Reading a nanobody interface on BamB

A phenylalanine near the end of the target chain sits amid a site made mostly of strands, with aliphatic side chains and several positive charges around it. The target is outer membrane protein assembly factor BamB from Legionella clemsonensis, possibly just one domain of it, and the binder is a nanobody.

Target sequence: MWRKPASVYKNMAIDDTTLYITDSDDVVWAINRQNGQVNWKQVALKARGLTEPVLMDNRVIVGDKTGLLHVLAKSNGNLISRAQLGGAITTAPSISRNNIYVMTSNGKLNRFSVS

Starting nanobody: EVQLVESGGGLVQAGGFLRLSCELRGSTFSTGVMAWFRQAPGKEREFVAGMGGLTFDGEFVKGRFTISRDNAKSTVYLQMSSLKPEDTAIYFCARRLLPEISTNYGDYDYWGRGTQVTVSS

The predicted pose of the binder on its target:
Amino acid sequence: MWRKPASVYKNMAIDDTTLYITDSDDVVWAINRQNGQVNWKQVALKARGLTEPVLMDNRVIVGDKTGLLHVLAKSNGNLISRAQLGGAITTAPSISRNNIYVMTSNGKLNRFSVS
Amino acid sequence: EVQLVESGGGLVQAGGFLRLSCELRGSTFSTGVMAWFRQAPGKEREFVAGMGGLTFDGEFVKGRFTISRDNAKSTVYLQMSSLKPEDTAIYFCARRLLPEISTNYGDYDYWGRGTQVTVSS
Repeated sequence: MWRKPASVYKNMAIDDTTLYITDSDDVVWAINRQNGQVNWKQVALKARGLTEPVLMDNRVIVGDKTGLLHVLAKSNGNLISRAQLGGAITTAPSISRNNIYVMTSNGKLNRFSVS
Repeated sequence: EVQLVESGGGLVQAGGFLRLSCELRGSTFSTGVMAWFRQAPGKEREFVAGMGGLTFDGEFVKGRFTISRDNAKSTVYLQMSSLKPEDTAIYFCARRLLPEISTNYGDYDYWGRGTQVTVSS
């Protein structure tokens, strides 16, 4: 059984099996919470100023400072979808049911859904 | 050739509703993005709603417009409710081949001719 101090991972989301982390280089990691093994990492988003990840169904969602919302597959970290908004995303998205709420730096609250 | 055919515009009283339709022809509907923009006289086209891997239903606080689709008909819809005189505009359907919704009209590859929506007080 492995452990890391909880305060080190303030930029993380967790489900029953996996920790999801945005690190300081804007790499997104999925780590098995039982043994600490890396399930996958997504390196194509480096230096984009990612928010902490949030989880929705089979998705990992991060925003970035250029105004892109990135949606990754939980299973492998591959990009499923993006949305380009009119301002930076510096606050983590909020999830409620099938909705994703994103505040951009221009003060707009944006709502996305999945169906 | 790729075509976008809008319909459903018209004159409606304030507080009313309309449903706009846009049929995509000559391109694979299930890939890429479909979006609605609008343009009032003297203004630039502004993003209204978009759909791809996600659905962007417009600003949360407004909550009045909903985009949806029927894959079998290669058609997207814009359900418009609680209409206001400020919503008066030409509404355009747009297609982006990349699977990335954008609020920038310059990022879209194909455009419909538009349909007029007029909301009277």

All structures and binding outcomes here are computed rather than measured. Numbering runs sequentially along each chain, without an antibody scheme. Each candidate carries mutations in the binder and is compared with the reference, the best design up to that point.

Binder Thr55, in the CDR2 loop, forms a backbone hydrogen bond with target Ser113. Is predicted binding weaker or stronger with Thr55 to Ile?

Prediction: Stronger. Ile55 keeps that bond and rests against target Ser115, while binder Leu54 reaches target Ser81. The added contact may help in this setting, although backbone bonds to target Arg111 and Gln84 are lost. This candidate becomes the reference.

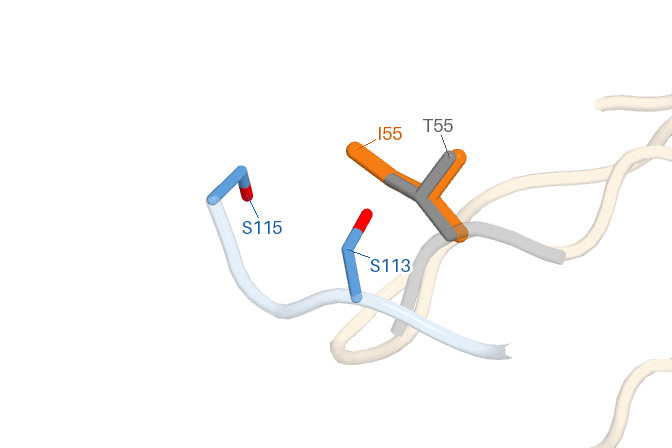
Thr55 to Ile beside target Ser113 and Ser115, with the old side chain gray, the new one orange and target residues blue. These views use one predicted model apiece and draw its polar contacts as dashes; some don't hold up in repeat predictions, and the text doesn't count them.

Binder Leu54 lies against target Val71, Ser81 and Phe112. Would Leu54 to Ile be preferred over the reference?

Prediction: Yes, it binds better. Ile54 keeps the hydrophobic contacts with Val71 and Phe112. Binder Gly53 gains a hydrogen bond to target Arg59, and binder Asp57 and Gly58 pair with the backbone of target Arg111. Isoleucine favors extended backbones, which may help align the loop. The mutation is kept.

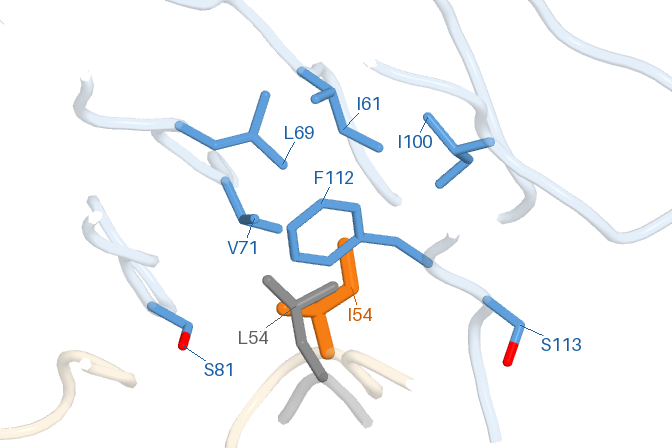
Leu54 to Ile among target residues including Val71, Ser81 and Phe112.

Binder Phe56 contacts target Leu85, Asn110 and Phe112. Does modelled binding go up, down or stay flat after Phe56 to Leu?

Prediction: Down, sharply. Leu56 still meets Leu85 and Phe112 but misses Asn110, and the hydrogen bonds from binder Gly53 and Gly58 disappear. A broad aromatic ring probably fills this space better than leucine can. Phe56 stays.

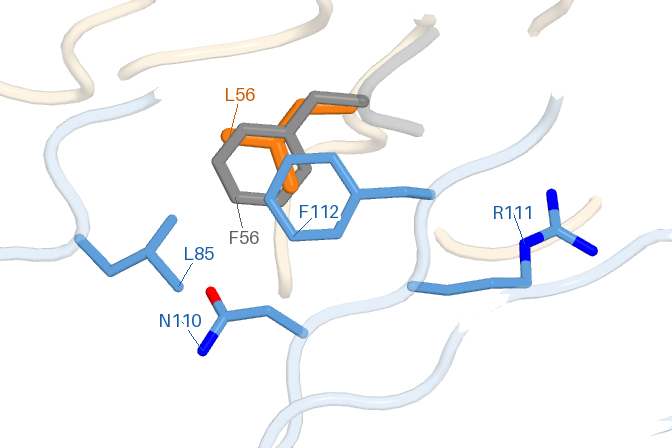
Phe56 to Leu near target Leu85, Asn110, Arg111 and Phe112.

Binder Thr103, in CDR3, only grazes target Gln84, Leu85 and Gly86. Would Thr103 to Arg loosen the predicted grip?

Prediction: No, the grip stays about the same. Arg103 hydrogen bonds to target Asn110, but binder Gly58, Glu59 and Phe60 lose contacts with target Arg111, Lys108 and Tyr101, respectively. Gain and losses may cancel. The reference is unchanged.

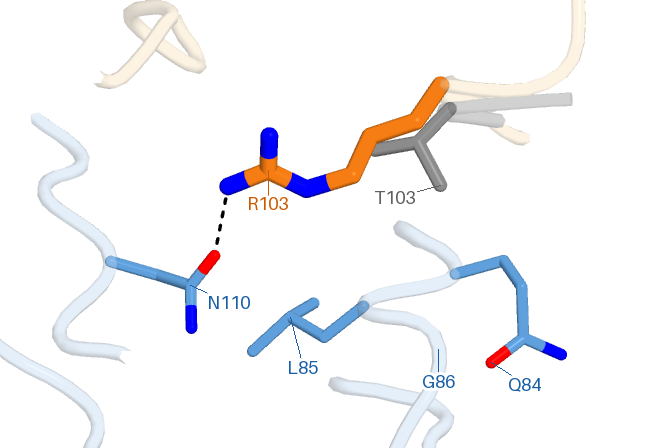
Thr103 to Arg near target Gln84, Leu85, Gly86 and Asn110.

Binder Gly58 shares a backbone hydrogen bond with target Arg111. Weaker or stronger: the binder with Gly58 to Ala?

Prediction: Weaker. Ala58 makes no lasting contact, and binder Gly53 and Asp57 lose hydrogen bonds too. Glycine may permit a backbone shape that a side chain hinders. Gly58 is retained.

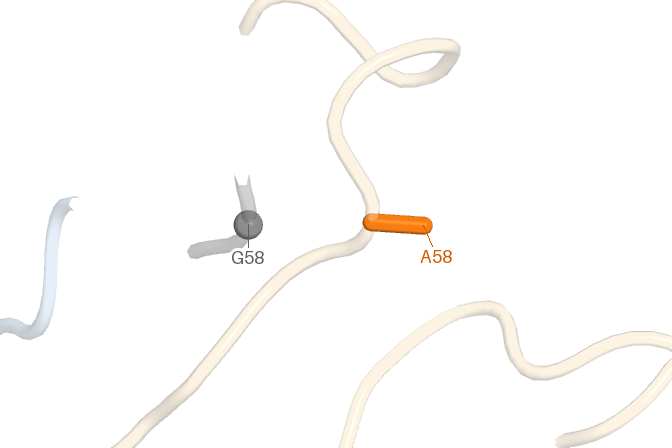
Gly58 to Ala, with no target residue close enough to be drawn.

Binder Asp57 holds target Arg111 through a backbone hydrogen bond and a salt bridge. Would Asp57 to Trp be favored over the reference?

Prediction: No, the reference binds far better. The candidate cannot be placed reliably on the target. Tryptophan cannot form the salt bridge, which this version of the binder may depend on. The mutation is dropped.

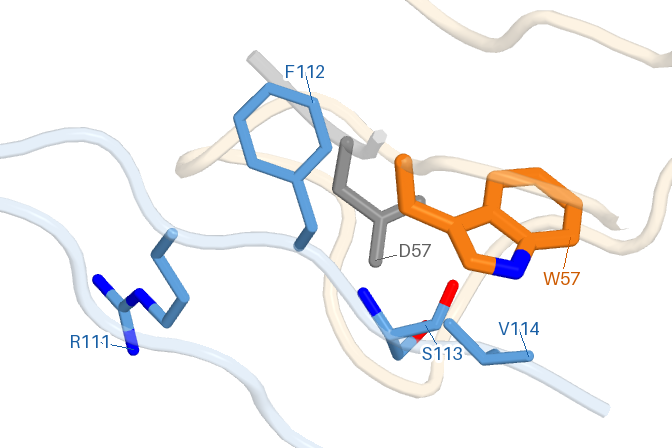
Asp57 to Trp near target Arg111, Phe112, Ser113 and Val114.

Binder Gly58 bonds to the backbone of target Arg111, while binder Ile101 pairs with the backbone of target Arg82 and Gln84 and touches Ala83. Up, down or flat: binding after Gly58 to Gln together with Ile101 to Trp?

Prediction: Far down. No dependable binding arrangement emerges. Either larger side chain could disturb the backbone pairing, and their effects cannot be separated. Neither is kept.

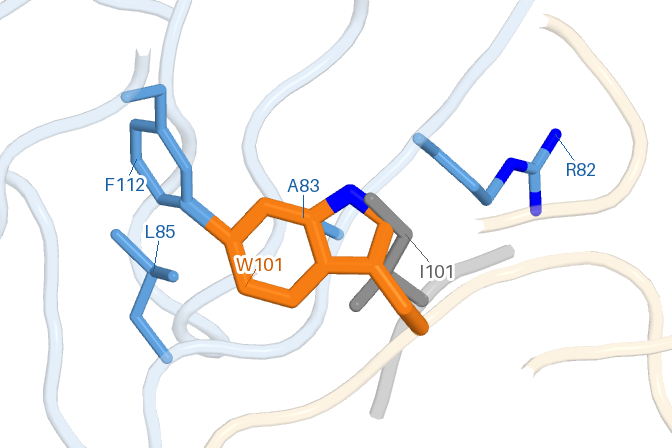
Ile101 to Trp near target Arg82, Ala83, Leu85 and Phe112.

Binder Asp57 still has its backbone bond and salt bridge to target Arg111. Would the binder lose grip with Asp57 to Leu?

Prediction: Yes, its grip loosens greatly, and its position on the target becomes uncertain. Two uncharged replacements now fare alike, suggesting that the salt bridge matters in this reference, which stays in place.

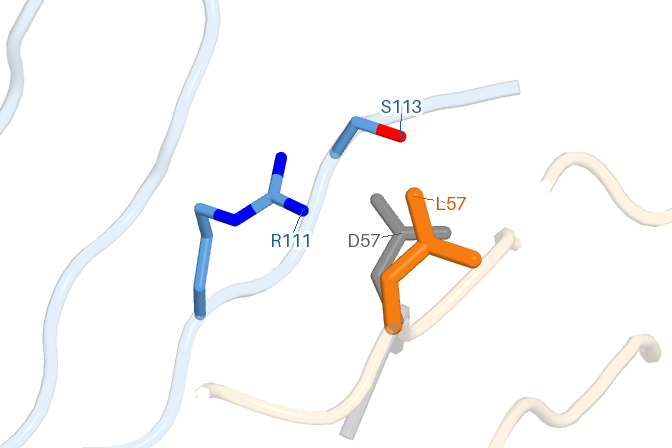
Asp57 to Leu beside target Arg111 and Ser113.

Binder Gly52, in CDR2, has no consistent target contact, and binder Thr103 skims target Gln84, Leu85 and Gly86. Is binding weaker or stronger with Gly52 to Leu plus Thr103 to Arg?

Prediction: Much stronger. Leu52 nestles against target Ser81 and forms a backbone hydrogen bond to it. Arg103 lies along target Leu85 and hydrogen bonds to its backbone and to Asn110, despite the like charge of nearby Lys108. Binder Phe56 gains target Ala83, while binder Gly58 and Phe60 lose contacts. Since Arg103 alone changes little, Leu52 appears to make the difference, by itself or in cooperation with the arginine. Both are carried forward.

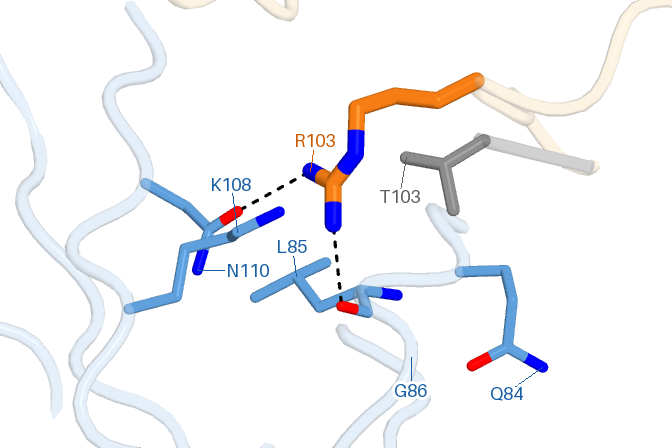
Thr103 to Arg near target Gln84, Leu85, Gly86, Lys108 and Asn110.

Binder Leu52 touches target Ser81 and bonds to it through the backbone. Would Leu52 to Glu be preferred over the reference?

Prediction: No, the reference binds much better. The model finds no trustworthy placement. Pressing a carboxylate into a spot that suits leucine probably costs it water without supplying a charged partner. Leu52 remains.

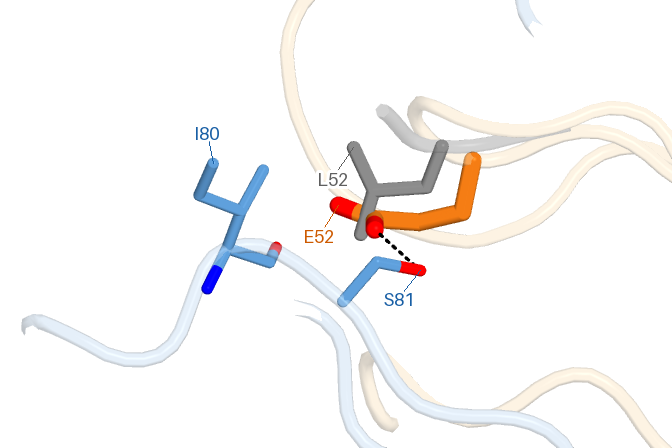
Leu52 to Glu beside target Ile80 and Ser81.

In the reference with Leu52 and Arg103, binder Asp57 retains its backbone bond and salt bridge to target Arg111. Up, down or flat: binding after Asp57 to Trp here?

Prediction: Up. Trp57 keeps the backbone bond, lies against target Arg111 and Phe112, and hydrogen bonds to Ser113. Binder Val61 adds a bond to Arg111. The earlier pair of mutations may anchor the binder well enough for a large ring to replace the salt bridge, so a mutation's effect can depend on its surroundings. Trp57 joins the reference.

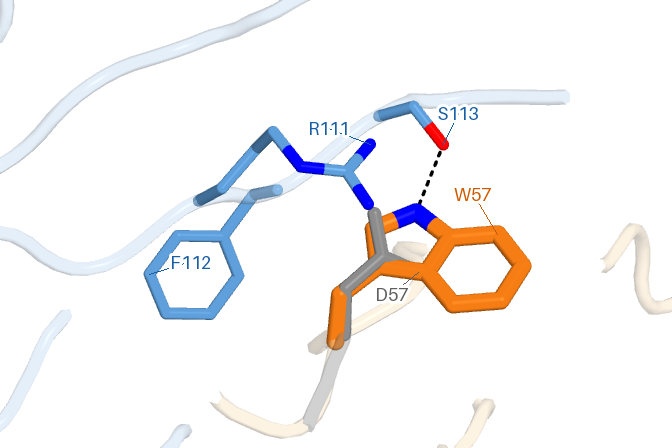
Asp57 to Trp beside target Arg111, Phe112 and Ser113.

Binder Ile55 pairs with the backbone of target Ser113 and touches Ser115. Would Ile55 to Asn cost the binder its grip?

Prediction: Yes, the grip loosens considerably. The binder shifts, with Asn55 pairing to target Ser115 and binder Trp57 to Ser113. Binder Leu52, Gly53 and Ile54 lose contacts with target Ser81, Arg59 and Val71, respectively. Asparagine lacks the beta branch shared by isoleucine and threonine, which may keep the pairing in register. Ile55 stays.

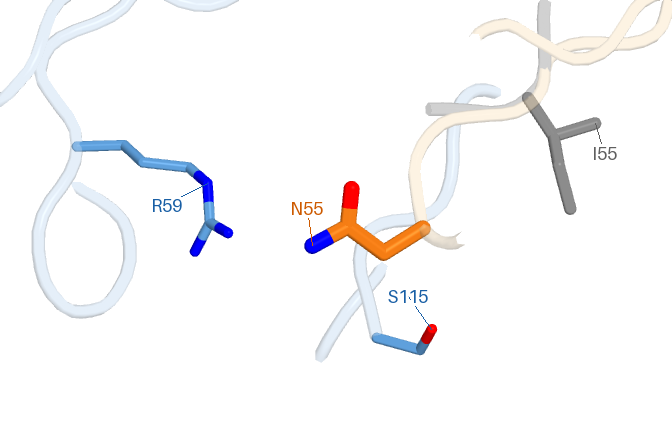
Ile55 to Asn near target Arg59 and Ser115, with the old binder laid onto the new pose.

Binder Trp57 engages target Arg111, Phe112 and Ser113, and binder Ile101 runs along target Arg82, Ala83 and Gln84. Weaker or stronger: Trp57 to Arg combined with Ile101 to Met?

Prediction: Much weaker. Met101 preserves isoleucine's contacts. Arg57 still bonds to Ser113, but gives up the ring's contacts and the backbone bond, and puts positive charge beside Arg111. That points to Arg57, although this pair alone cannot prove it. Both are discarded.

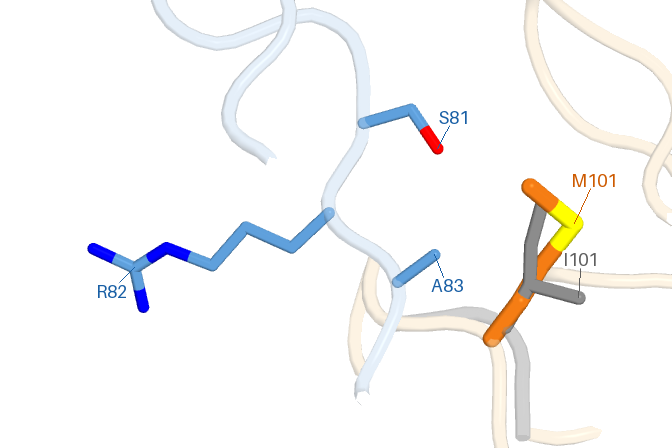
Ile101 to Met beside target Ser81, Arg82 and Ala83.

Binder Phe56 sits against target Ala83, Leu85, Asn110 and Phe112, and binder Ile101 follows target Arg82 to Gln84. Would Phe56 to Asn with Ile101 to Val be favored over the reference?

Prediction: No, the reference binds far better. Val101 keeps the old contacts, but the binder shifts, Asn56 bonds to the backbone of target Ser115, and binder Ile54 leaves target Val71 and Phe112. Losing the aromatic ring is the likelier cause, though neither mutation is tested alone. The reference stands.

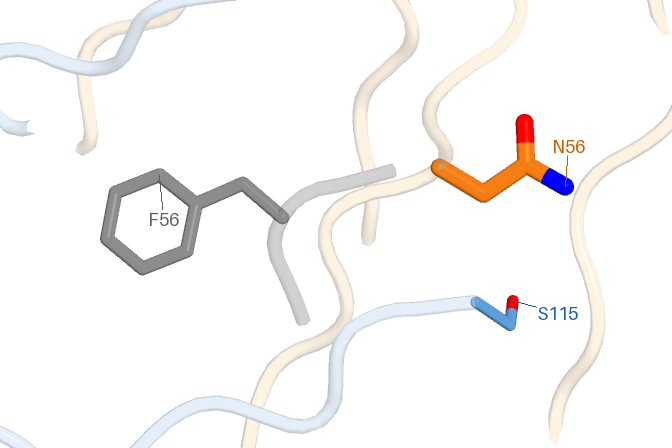
Phe56 to Asn near target Ser115, with the old binder laid onto the new pose.

Binder Ile55 still bonds to target Ser113 and touches Ser115. Up, down or flat: binding after Ile55 to Thr?

Prediction: Flat. Thr55 keeps the backbone bond and gives up the Ser115 contact. With more anchors elsewhere, either beta-branched residue now seems sufficient. The reference keeps Ile55.

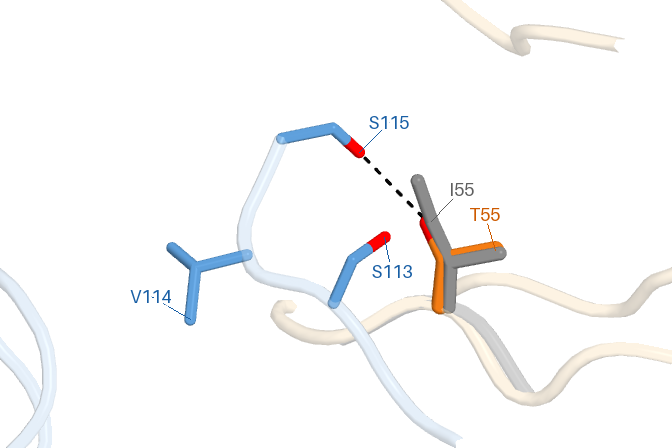
Ile55 to Thr near target Ser113, Val114 and Ser115.

Binder Arg103 lies along target Leu85, near Lys108, and hydrogen bonds to the Leu85 backbone and Asn110. Would Arg103 to Ile loosen the grip?

Prediction: Yes, greatly. Ile103 only brushes target Gln84, Leu85 and Lys108, and binder Leu52, Val61 and Pro99 lose contacts as well. Arginine's reach and hydrogen bond donors appear important in this setting, even though it adds little earlier on its own. Arg103 stays.

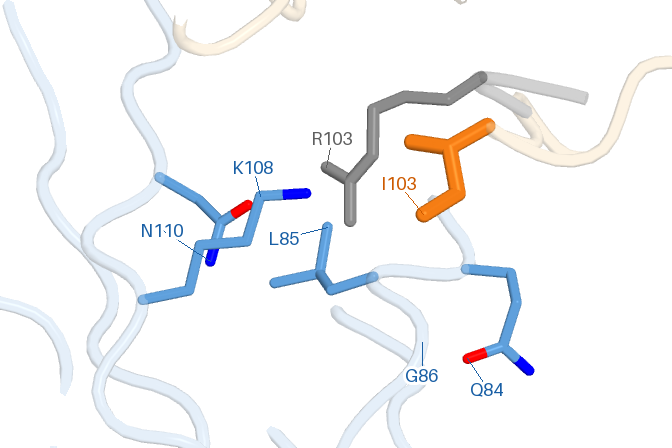
Arg103 to Ile near target Gln84, Leu85, Gly86, Lys108 and Asn110.

Binder Ile101 pairs with the backbone of target Arg82 and Gln84 and touches Ala83. Is binding weaker or stronger with Ile101 to Met alone?

Prediction: Neither. Met101 makes the same contacts, which rely largely on the backbone. This supports Arg57 as the cause of the earlier pair's decline. Ile101 is retained.

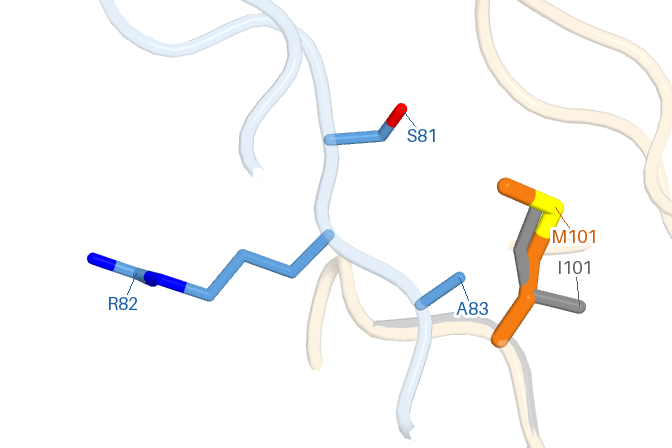
Ile101 to Met beside target Ser81, Arg82 and Ala83.

The best design overall carries Gly52 to Leu, Leu54 to Ile, Thr55 to Ile, Asp57 to Trp and Thr103 to Arg. It is predicted to bind far better than the starting nanobody, with a confidently modelled interface.

Final nanobody: EVQLVESGGGLVQAGGFLRLSCELRGSTFSTGVMAWFRQAPGKEREFVAGMLGIIFWGEFVKGRFTISRDNAKSTVYLQMSSLKPEDTAIYFCARRLLPEISRNYGDYDYWGRGTQVTVSS

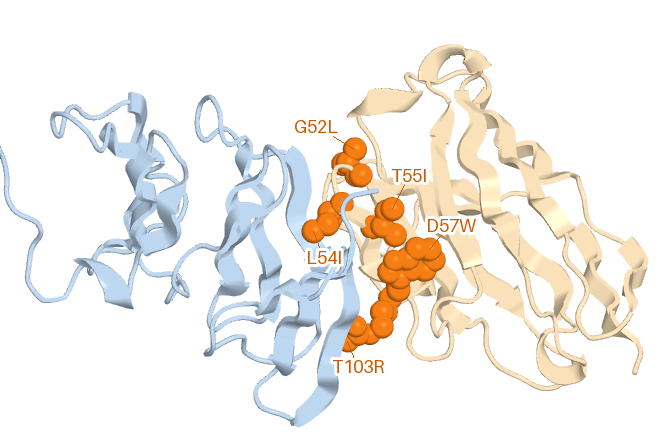
The final complex, with the target pale blue, the binder pale orange and side chains that differ from the start as orange spheres.

The predictions favor a binder that pairs backbone to backbone with two target strands: CDR2 with Arg111 and Ser113, and CDR3 with Arg82 and Gln84. They also favor hydrophobic cover for target Phe112, supplied by binder Ile54 and an aromatic ring at 56. Leucine suits binder position 52, against target Ser81. With Leu52 present, arginine at 103 is favored for reaching target Leu85 and Asn110, and with both present, tryptophan beats aspartate at 57. Binder position 55 accepts isoleucine or threonine, 101 accepts isoleucine or methionine, and 58 is best left as glycine.

The predictions argue against a negative charge at binder position 52, asparagine at 55, a smaller side chain at 56, a positive charge at 57 and isoleucine at 103. They also discourage giving up the salt bridge to target Arg111 before the other anchors are in place.